# Reshaping a minibinder for a Vibrio LpdD-like protein

Our target was an LpdD-like chaperone-like domain-containing protein from Vibrio, or possibly one domain of it. The binding site spanned helices, strands and nearby loops.

Here is the target sequence: MITLTETLTDITVTLQLIEAGPDYCVVIYGGECPHIGAVAMGQPRPSLQDSTQTSASVSVLTVMGHKEDLLAHSIALRLASRLNAVVCVTCGIHIDDAHPDQIKVIQKLVNKLIEKLIAI

And here is the starting design, a minibinder of 93 residues: GLELVMKIFTLIDISDALINKFKGKDEQLYAEADDQQNILYPAAYNYYFPDEDDEDEGEISPEDQKKVRNAAKKLKKLATNPEHLKFIDEFLQ

Predicted complex (target, then binder):
Amino acid sequence: MITLTETLTDITVTLQLIEAGPDYCVVIYGGECPHIGAVAMGQPRPSLQDSTQTSASVSVLTVMGHKEDLLAHSIALRLASRLNAVVCVTCGIHIDDAHPDQIKVIQKLVNKLIEKLIAI
Amino acid sequence: GLELVMKIFTLIDISDALINKFKGKDEQLYAEADDQQNILYPAAYNYYFPDEDDEDEGEISPEDQKKVRNAAKKLKKLATNPEHLKFIDEFLQ
Repeated sequence: MITLTETLTDITVTLQLIEAGPDYCVVIYGGECPHIGAVAMGQPRPSLQDSTQTSASVSVLTVMGHKEDLLAHSIALRLASRLNAVVCVTCGIHIDDAHPDQIKVIQKLVNKLIEKLIAI
Repeated sequence: GLELVMKIFTLIDISDALINKFKGKDEQLYAEADDQQNILYPAAYNYYFPDEDDEDEGEISPEDQKKVRNAAKKLKKLATNPEHLKFIDEFLQ
């Protein structure tokens, strides 16, 4: 199990990854009062526009609201495409009531965590 | 604005219906519908999560608006549900 944590301006986001054979289970959570807002499953497939590039099909299960769905979809698409593997993402970052400045910080933290994960 | 983002969510719902219709039955049409959804989600994402450099946040960029319109046109070619077709036609006006 891999655990990655990033903090900026008192906001912390944690990403945990478990290998399921060639595929991954990912939980990403943080911010104030975190709880599960969305689940997204990414399945890699060849891009129709460029068959030499990997894209992904992403399915989203909504728990809270649209912002959490959008974030979960983005993470699953990026990870499944870049890792060329099935990735199940549980997103527990609560952002629906967050201040715009907090949203920007959360976005930076998530991007850092994804870059770190992919670099491994 | 928000009105356009809500229409994008409706287009996402339409793409979900098409993905479910074609998955396991017609892989080409499934991938076509899925490609449009992968355009629609980032356009809505950018409304709520704009780039750090973008001081004119809270609006959907002209580039994203063009991508969304093109996605809607492609979804129209796949859709058969009359209510979906009506919504797409109104969106494209």

Let's walk across the site. At one end, target R45, L48, A56 and S57 met a stretch of the binder's second helix, from Y30 to N38. In the middle, binder Y41, A44, Y45 and Y48 gathered around L70 on a target helix, joined by F9 from the binder's first helix. At the other end, a binder loop set F49 against target I95 and I103, and E52 against target K108.

Each variant was made from the running best and compared with it. Every gain, loss or neutral effect you'll meet, like every structure, was a computational estimate rather than a measurement.

## M6Y and D35W

We begin with M6Y in the binder's first helix and D35W in its second, which together were predicted to diminish binding. M6 had only grazed target H66, and the tyrosine found no lasting partner. D35 had formed a salt bridge with target R45 while resting against target L48. Tryptophan kept the leucine contact but had no charge to offer the arginine. That lost pairing was a plausible cause, although the two changes weren't separated and other contacts shifted too. The starting design remained the running best.

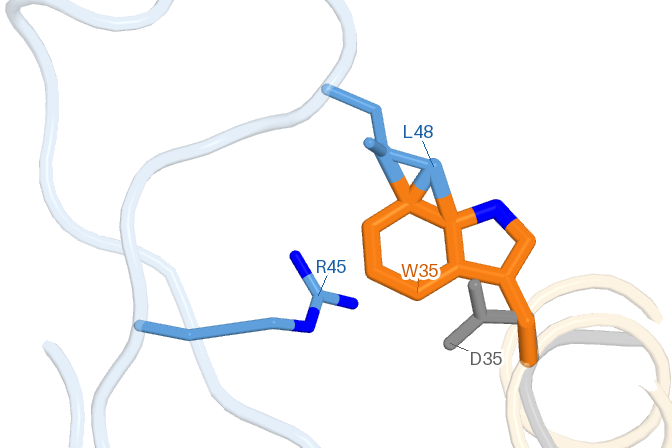
D35W near target R45 and L48, with the old binder laid onto the new pose, the old side chain in gray, the new one in orange and target residues in blue. In every panel, a dashed line is a polar contact in that particular model; the text counts only contacts that most of the models share.

## A31L

A31L, in the second helix, was predicted to boost binding. Alanine had reached only target L48, whereas leucine lay against both L48 and target R45. Remember that arginine has a hydrocarbon stem beneath its charge, so a longer nonpolar side chain may have covered this patch better. Binder D35 also gained a hydrogen bond to target Q49, while binder K23 lost one to target Q43 and binder D34 stopped packing against R45. This variant became the running best.

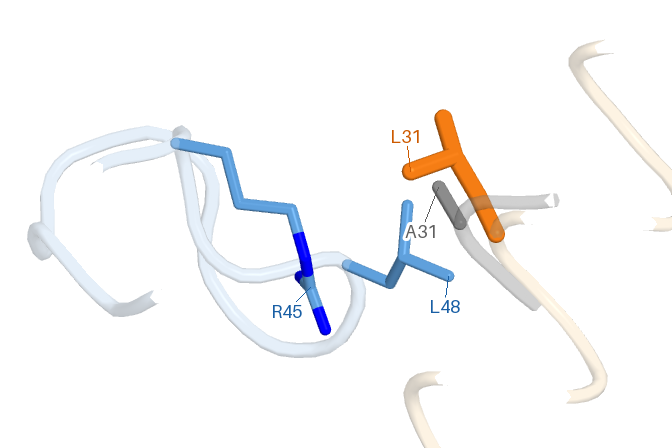
A31L beside target R45 and L48.

## N38Y

Farther along that helix, N38Y was predicted to diminish binding sharply. The asparagine had made a hydrogen bond to the backbone of target A56. With tyrosine, the binder could not be placed reliably on the target, so we have no new contacts to interpret. One possibility is that the ring was too large for the space and couldn't reproduce that bond. The change was dropped.

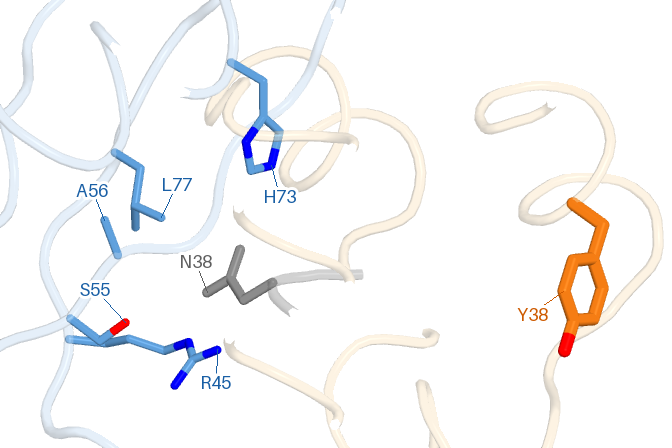
N38Y laid onto the earlier design's pose, with target R45, S55, A56, H73 and L77.

## L31K

What about L31K? Lysine at this binder position was predicted to diminish binding. It still touched target L48, but the leucine's contact with target R45 disappeared, as did the hydrogen bond from binder D35 to target Q49. A positive charge probably made a poor neighbor for the arginine. Leucine stayed.

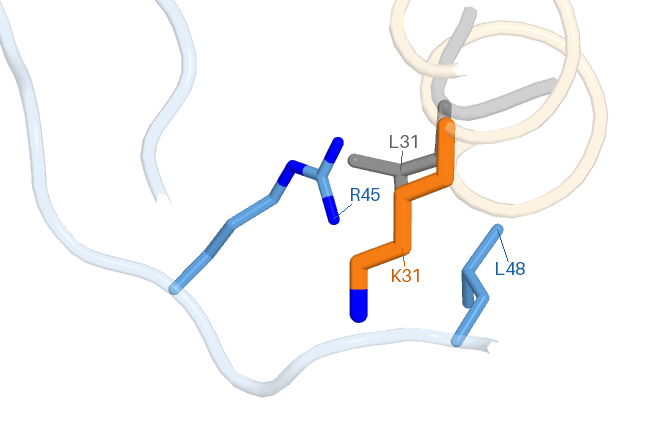
L31K with target R45 and L48.

## F49L

In the loop after the second helix, F49L was predicted to diminish binding by a wide margin. Phenylalanine had nestled against target I95, I103 and Q107, with a backbone hydrogen bond to Q107 as well. Leucine preserved only the hydrogen bond. Both side chains are hydrophobic, which suggests that this patch needed the reach and broad face of the ring. F49 was retained.

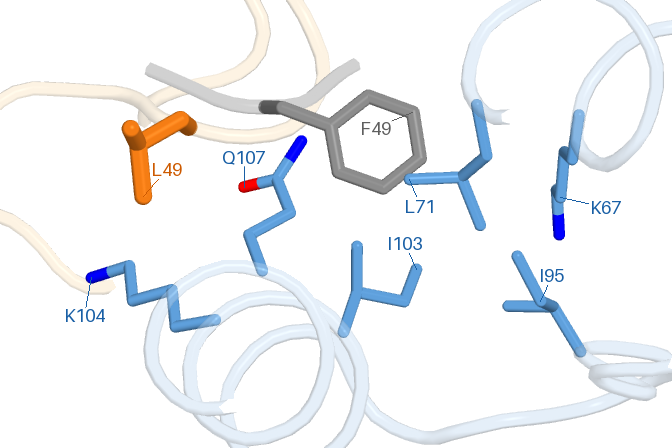
F49L among target residues including I95, I103, K104 and Q107.

## E52N

E52N, in the same loop, left predicted binding about the same. Glutamate had lain against target K108, while the shorter, neutral asparagine merely brushed target K104. The lysine contact apparently contributed little, as is common where flexible charged side chains meet at an interface's edge. The running best kept E52.

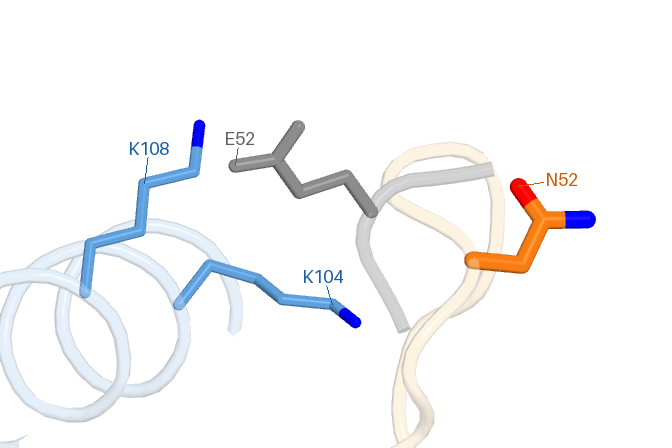
E52N near target K104 and K108.

## D34H

Back on the second helix, the prediction for D34H was a boost in binding. Aspartate had made a salt bridge with target R45 and had both hydrogen-bonded to and packed against target S57. Histidine kept just the packing. The contacts don't explain this gain, though perhaps the ring fitted the strand better or cost less to remove from water. D34H joined A31L in the running best.

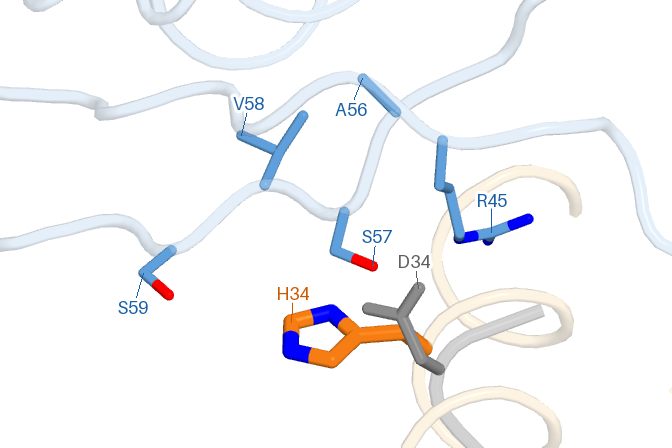
D34H with target R45, A56, S57, V58 and S59.

## N38S

The change N38S was predicted to diminish binding greatly. In this running best, asparagine had bonded to the backbone of target A56 and leaned on target L77. Serine did neither and only skimmed target R45, which binder L31 no longer packed against. Serine is polar too, but it was probably too short. Taken with tyrosine, this pointed to a need for the proper length and hydrogen-bonding geometry together. N38 stayed.

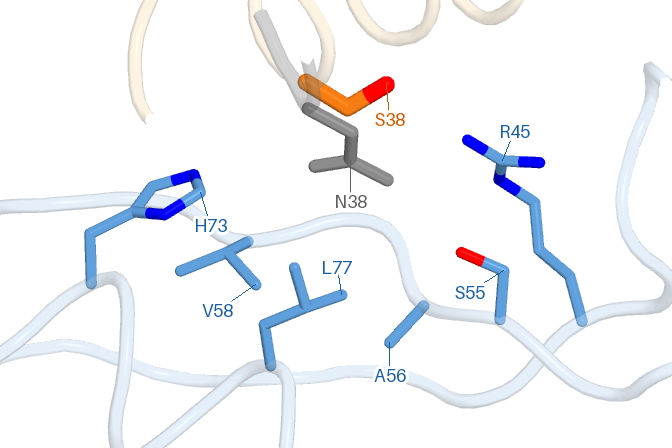
N38S amid target residues including R45, A56, H73 and L77.

## Y48Q and F49L

Pairing Y48Q, at the end of the second helix, with F49L was predicted to diminish binding. Binder Y48 had covered target K67 and L70, but glutamine touched target I103 instead. The new leucine met target I103 and K104, giving up the phenylalanine's contacts with I95 and Q107. Meanwhile, binder Y45 traded target S74 for Q107, and binder E52 lost a salt bridge to target K108.

The setback was smaller than with F49L alone, perhaps because of this rearrangement. However, the running best had changed in between, so we can't credit the glutamine. Neither change was kept.

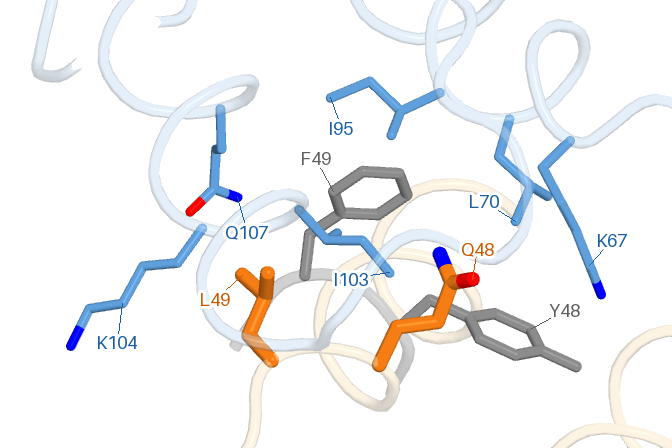
F49L and Y48Q with target K67, L70, I95, I103, K104 and Q107.

## N38F and D51S

A variant carrying N38F in the second helix and D51S in the loop was predicted to diminish binding steeply. Phenylalanine rested on target S55 and L77, but its side chain could not hydrogen-bond to target A56. Binder D35 also lost its bond to target Q49. Binder position 51 had no stable partner before or after, so suspicion fell mainly on N38F, although it wasn't tested alone. The running best stood.

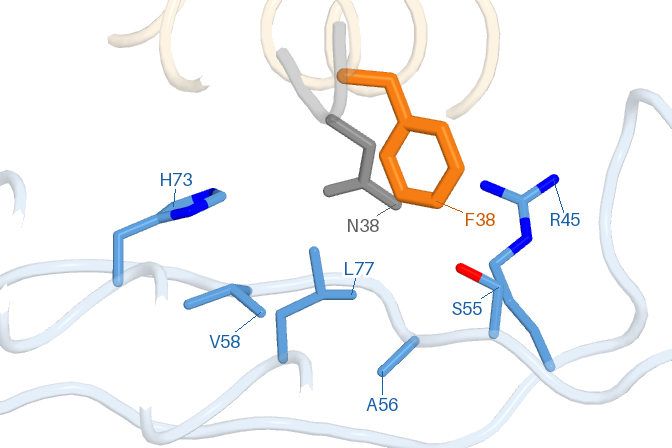
N38F near target residues including S55, A56, H73 and L77.

## D35L and D51A

For D35L with D51A, the prediction was greatly diminished binding. Leucine touched target L48 and Q49 but gave up the aspartate's salt bridge to target R45 and hydrogen bond to Q49. Binder position 51 again made no lasting contact. Elsewhere, binder L31 came off target R45, binder N38 came off target L77, and binder E52 lost its salt bridge to target K108.

Both uncharged replacements for D35 had now fared poorly, suggesting that its charge mattered, though each came with a second change. This pair was discarded.

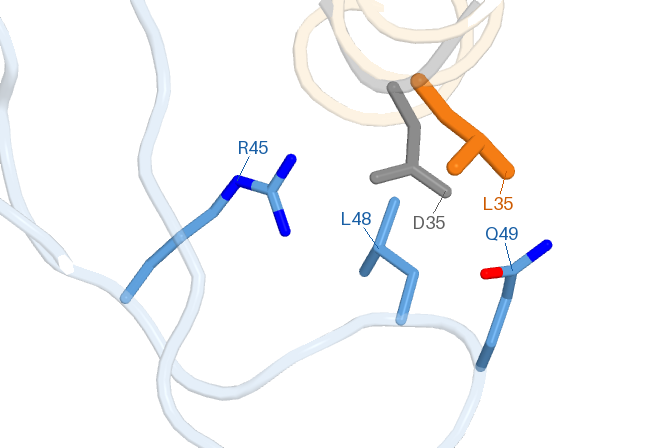
D35L beside target R45, L48 and Q49.

## N38Y and P50I

Combining N38Y with the loop change P50I was predicted to diminish binding severely. Beforehand, N38 had engaged target A56 and L77, and P50 had lightly touched target Q107. Afterward, no dependable arrangement of the complex emerged. N38Y alone had done the same to an earlier running best, so it may have been sufficient here, leaving the effect of P50I unknown. Neither was carried forward.

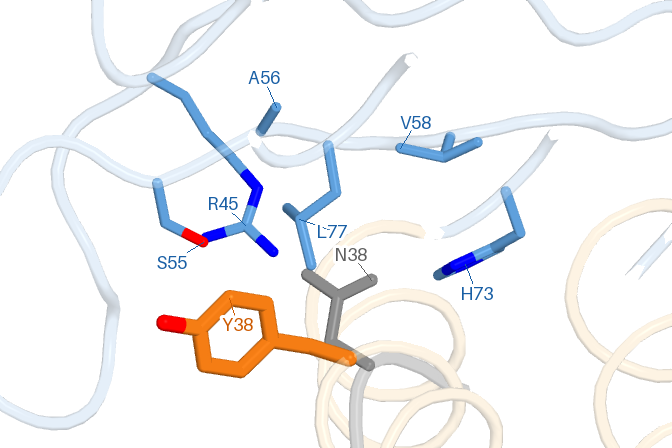
N38Y with target R45, S55, A56, V58, H73 and L77.

## E32R and N38S

E32R and N38S, both in the second helix, were predicted to diminish binding strongly. E32 had been only just in touch with target L48, and arginine found no consistent contact. Serine again exchanged the asparagine's hold on target A56 and L77 for a glancing contact with target R45. Binder L31 lost R45, and binder D35 lost its bond to target Q49. N38S had already produced a large drop by itself, so we needn't invoke the charge reversal. The running best was unchanged.

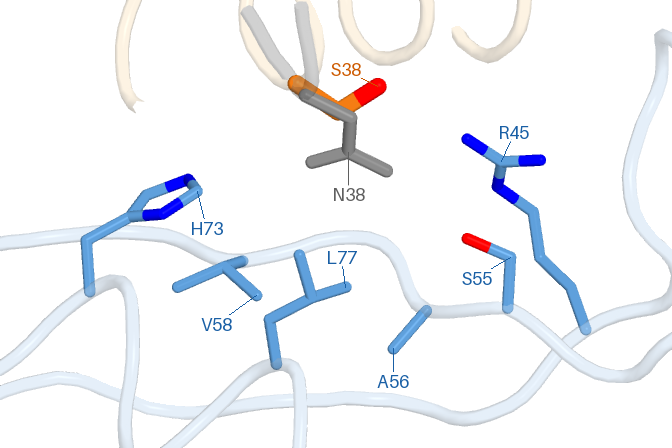
N38S surrounded by target R45, S55, A56, V58, H73 and L77.

## F9L

Over on the first helix, F9L had essentially no effect on predicted binding. Phenylalanine had touched target H66 and L70, and leucine held on to H66 alone. Compare that with binder position 49, where the same substitution was costly. Here, the second helix also covered L70, which may have made the ring dispensable. With no gain, F9 stayed.

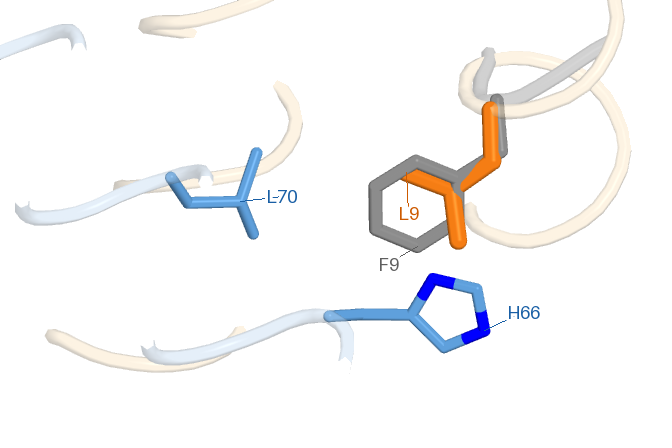
F9L next to target H66 and L70.

## S15A and P42A

Together, S15A in the first helix and P42A in the second were predicted to boost binding. Neither position made sustained contact with the target, before or after. Yet binder N38 gained a hydrogen bond and packing with target H73, while binder L31 lost its contact with target R45.

How might that happen? Alanine favors helices more than serine does, and proline interrupts a helix's backbone hydrogen bonding. Position 42 sat about one turn from N38, so a more regular helix may have presented the asparagine better. That is an inference, and neither change can take the credit alone. Both entered the running best.

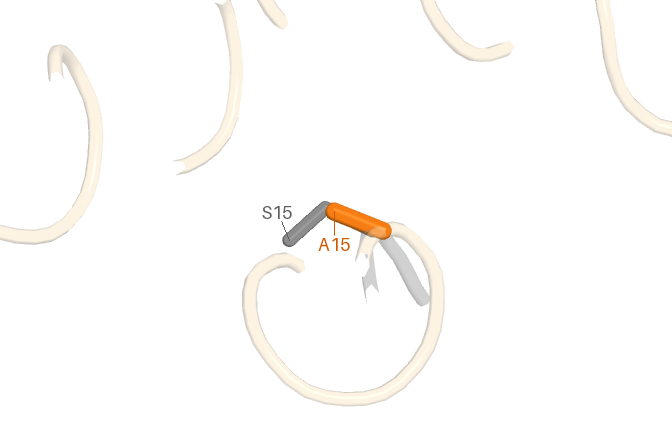
S15A, with no target residue close enough to be drawn.

## F9Q and F49H

F9Q in the first helix, along with F49H in the loop, was predicted to diminish binding. Glutamine left target H66 and L70 and scarcely reached target D69. Histidine stayed against target I103 and Q107 but lost target I95 and the backbone hydrogen bond to Q107. Each change put a more polar group where phenylalanine had covered nonpolar surface, so either could have contributed. Both were set aside.

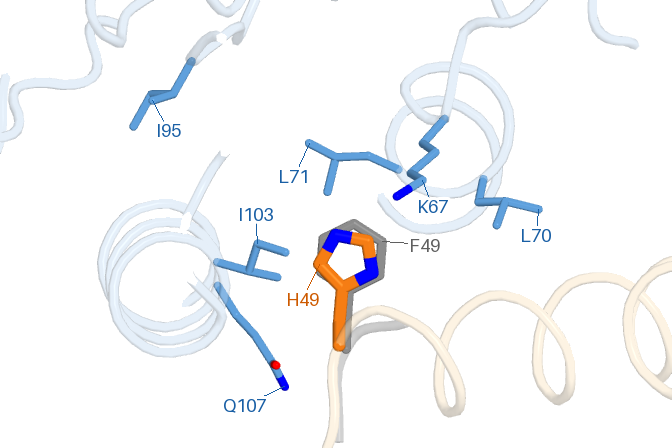
F49H among target K67, L70, L71, I95, I103 and Q107.

## The resulting design

The best design overall carried A31L, D34H, S15A and P42A, which together were predicted to boost binding greatly over the start. Its interface was modelled with confidence.

Here is its sequence: GLELVMKIFTLIDIADALINKFKGKDEQLYLEAHDQQNILYAAAYNYYFPDEDDEDEGEISPEDQKKVRNAAKKLKKLATNPEHLKFIDEFLQ

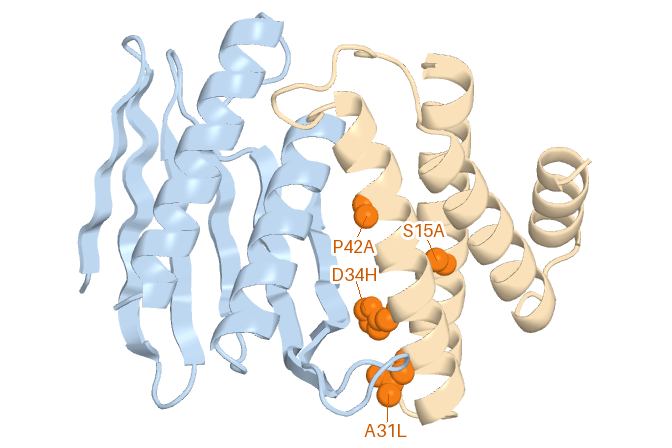
The whole final complex, with the target in pale blue, the binder in pale orange and the side chains that differ from the start as orange spheres.

## What this target wants from a binder

So what did the predictions favor? First, they favored asparagine at binder position 38, hydrogen-bonding to the target's A56 backbone and to H73. Every variant with serine or an aromatic ring there fared far worse. Second, they favored phenylalanine at binder position 49, spanning target I95, I103 and Q107. Third, aspartate at binder position 35 appeared to suit target R45 and Q49, though that evidence came from paired changes.

In the middle, binder Y41, A44, Y45 and Y48 supplied a largely aromatic surface around target L70, but none was tested alone. At binder position 34, histidine against target S57 did better than aspartate. At position 31, leucine did better than alanine or lysine, although it was not among the final design's steady contacts. Binder position 9 tolerated leucine, and position 52 tolerated asparagine.

The predictions argued against resizing N38, replacing F49 with something smaller or more polar, removing the charge of D35, or putting lysine at position 31 near target R45. They favored keeping those polar and aromatic contacts intact, with helix-friendly alanines at binder positions 15 and 42 taken as a pair.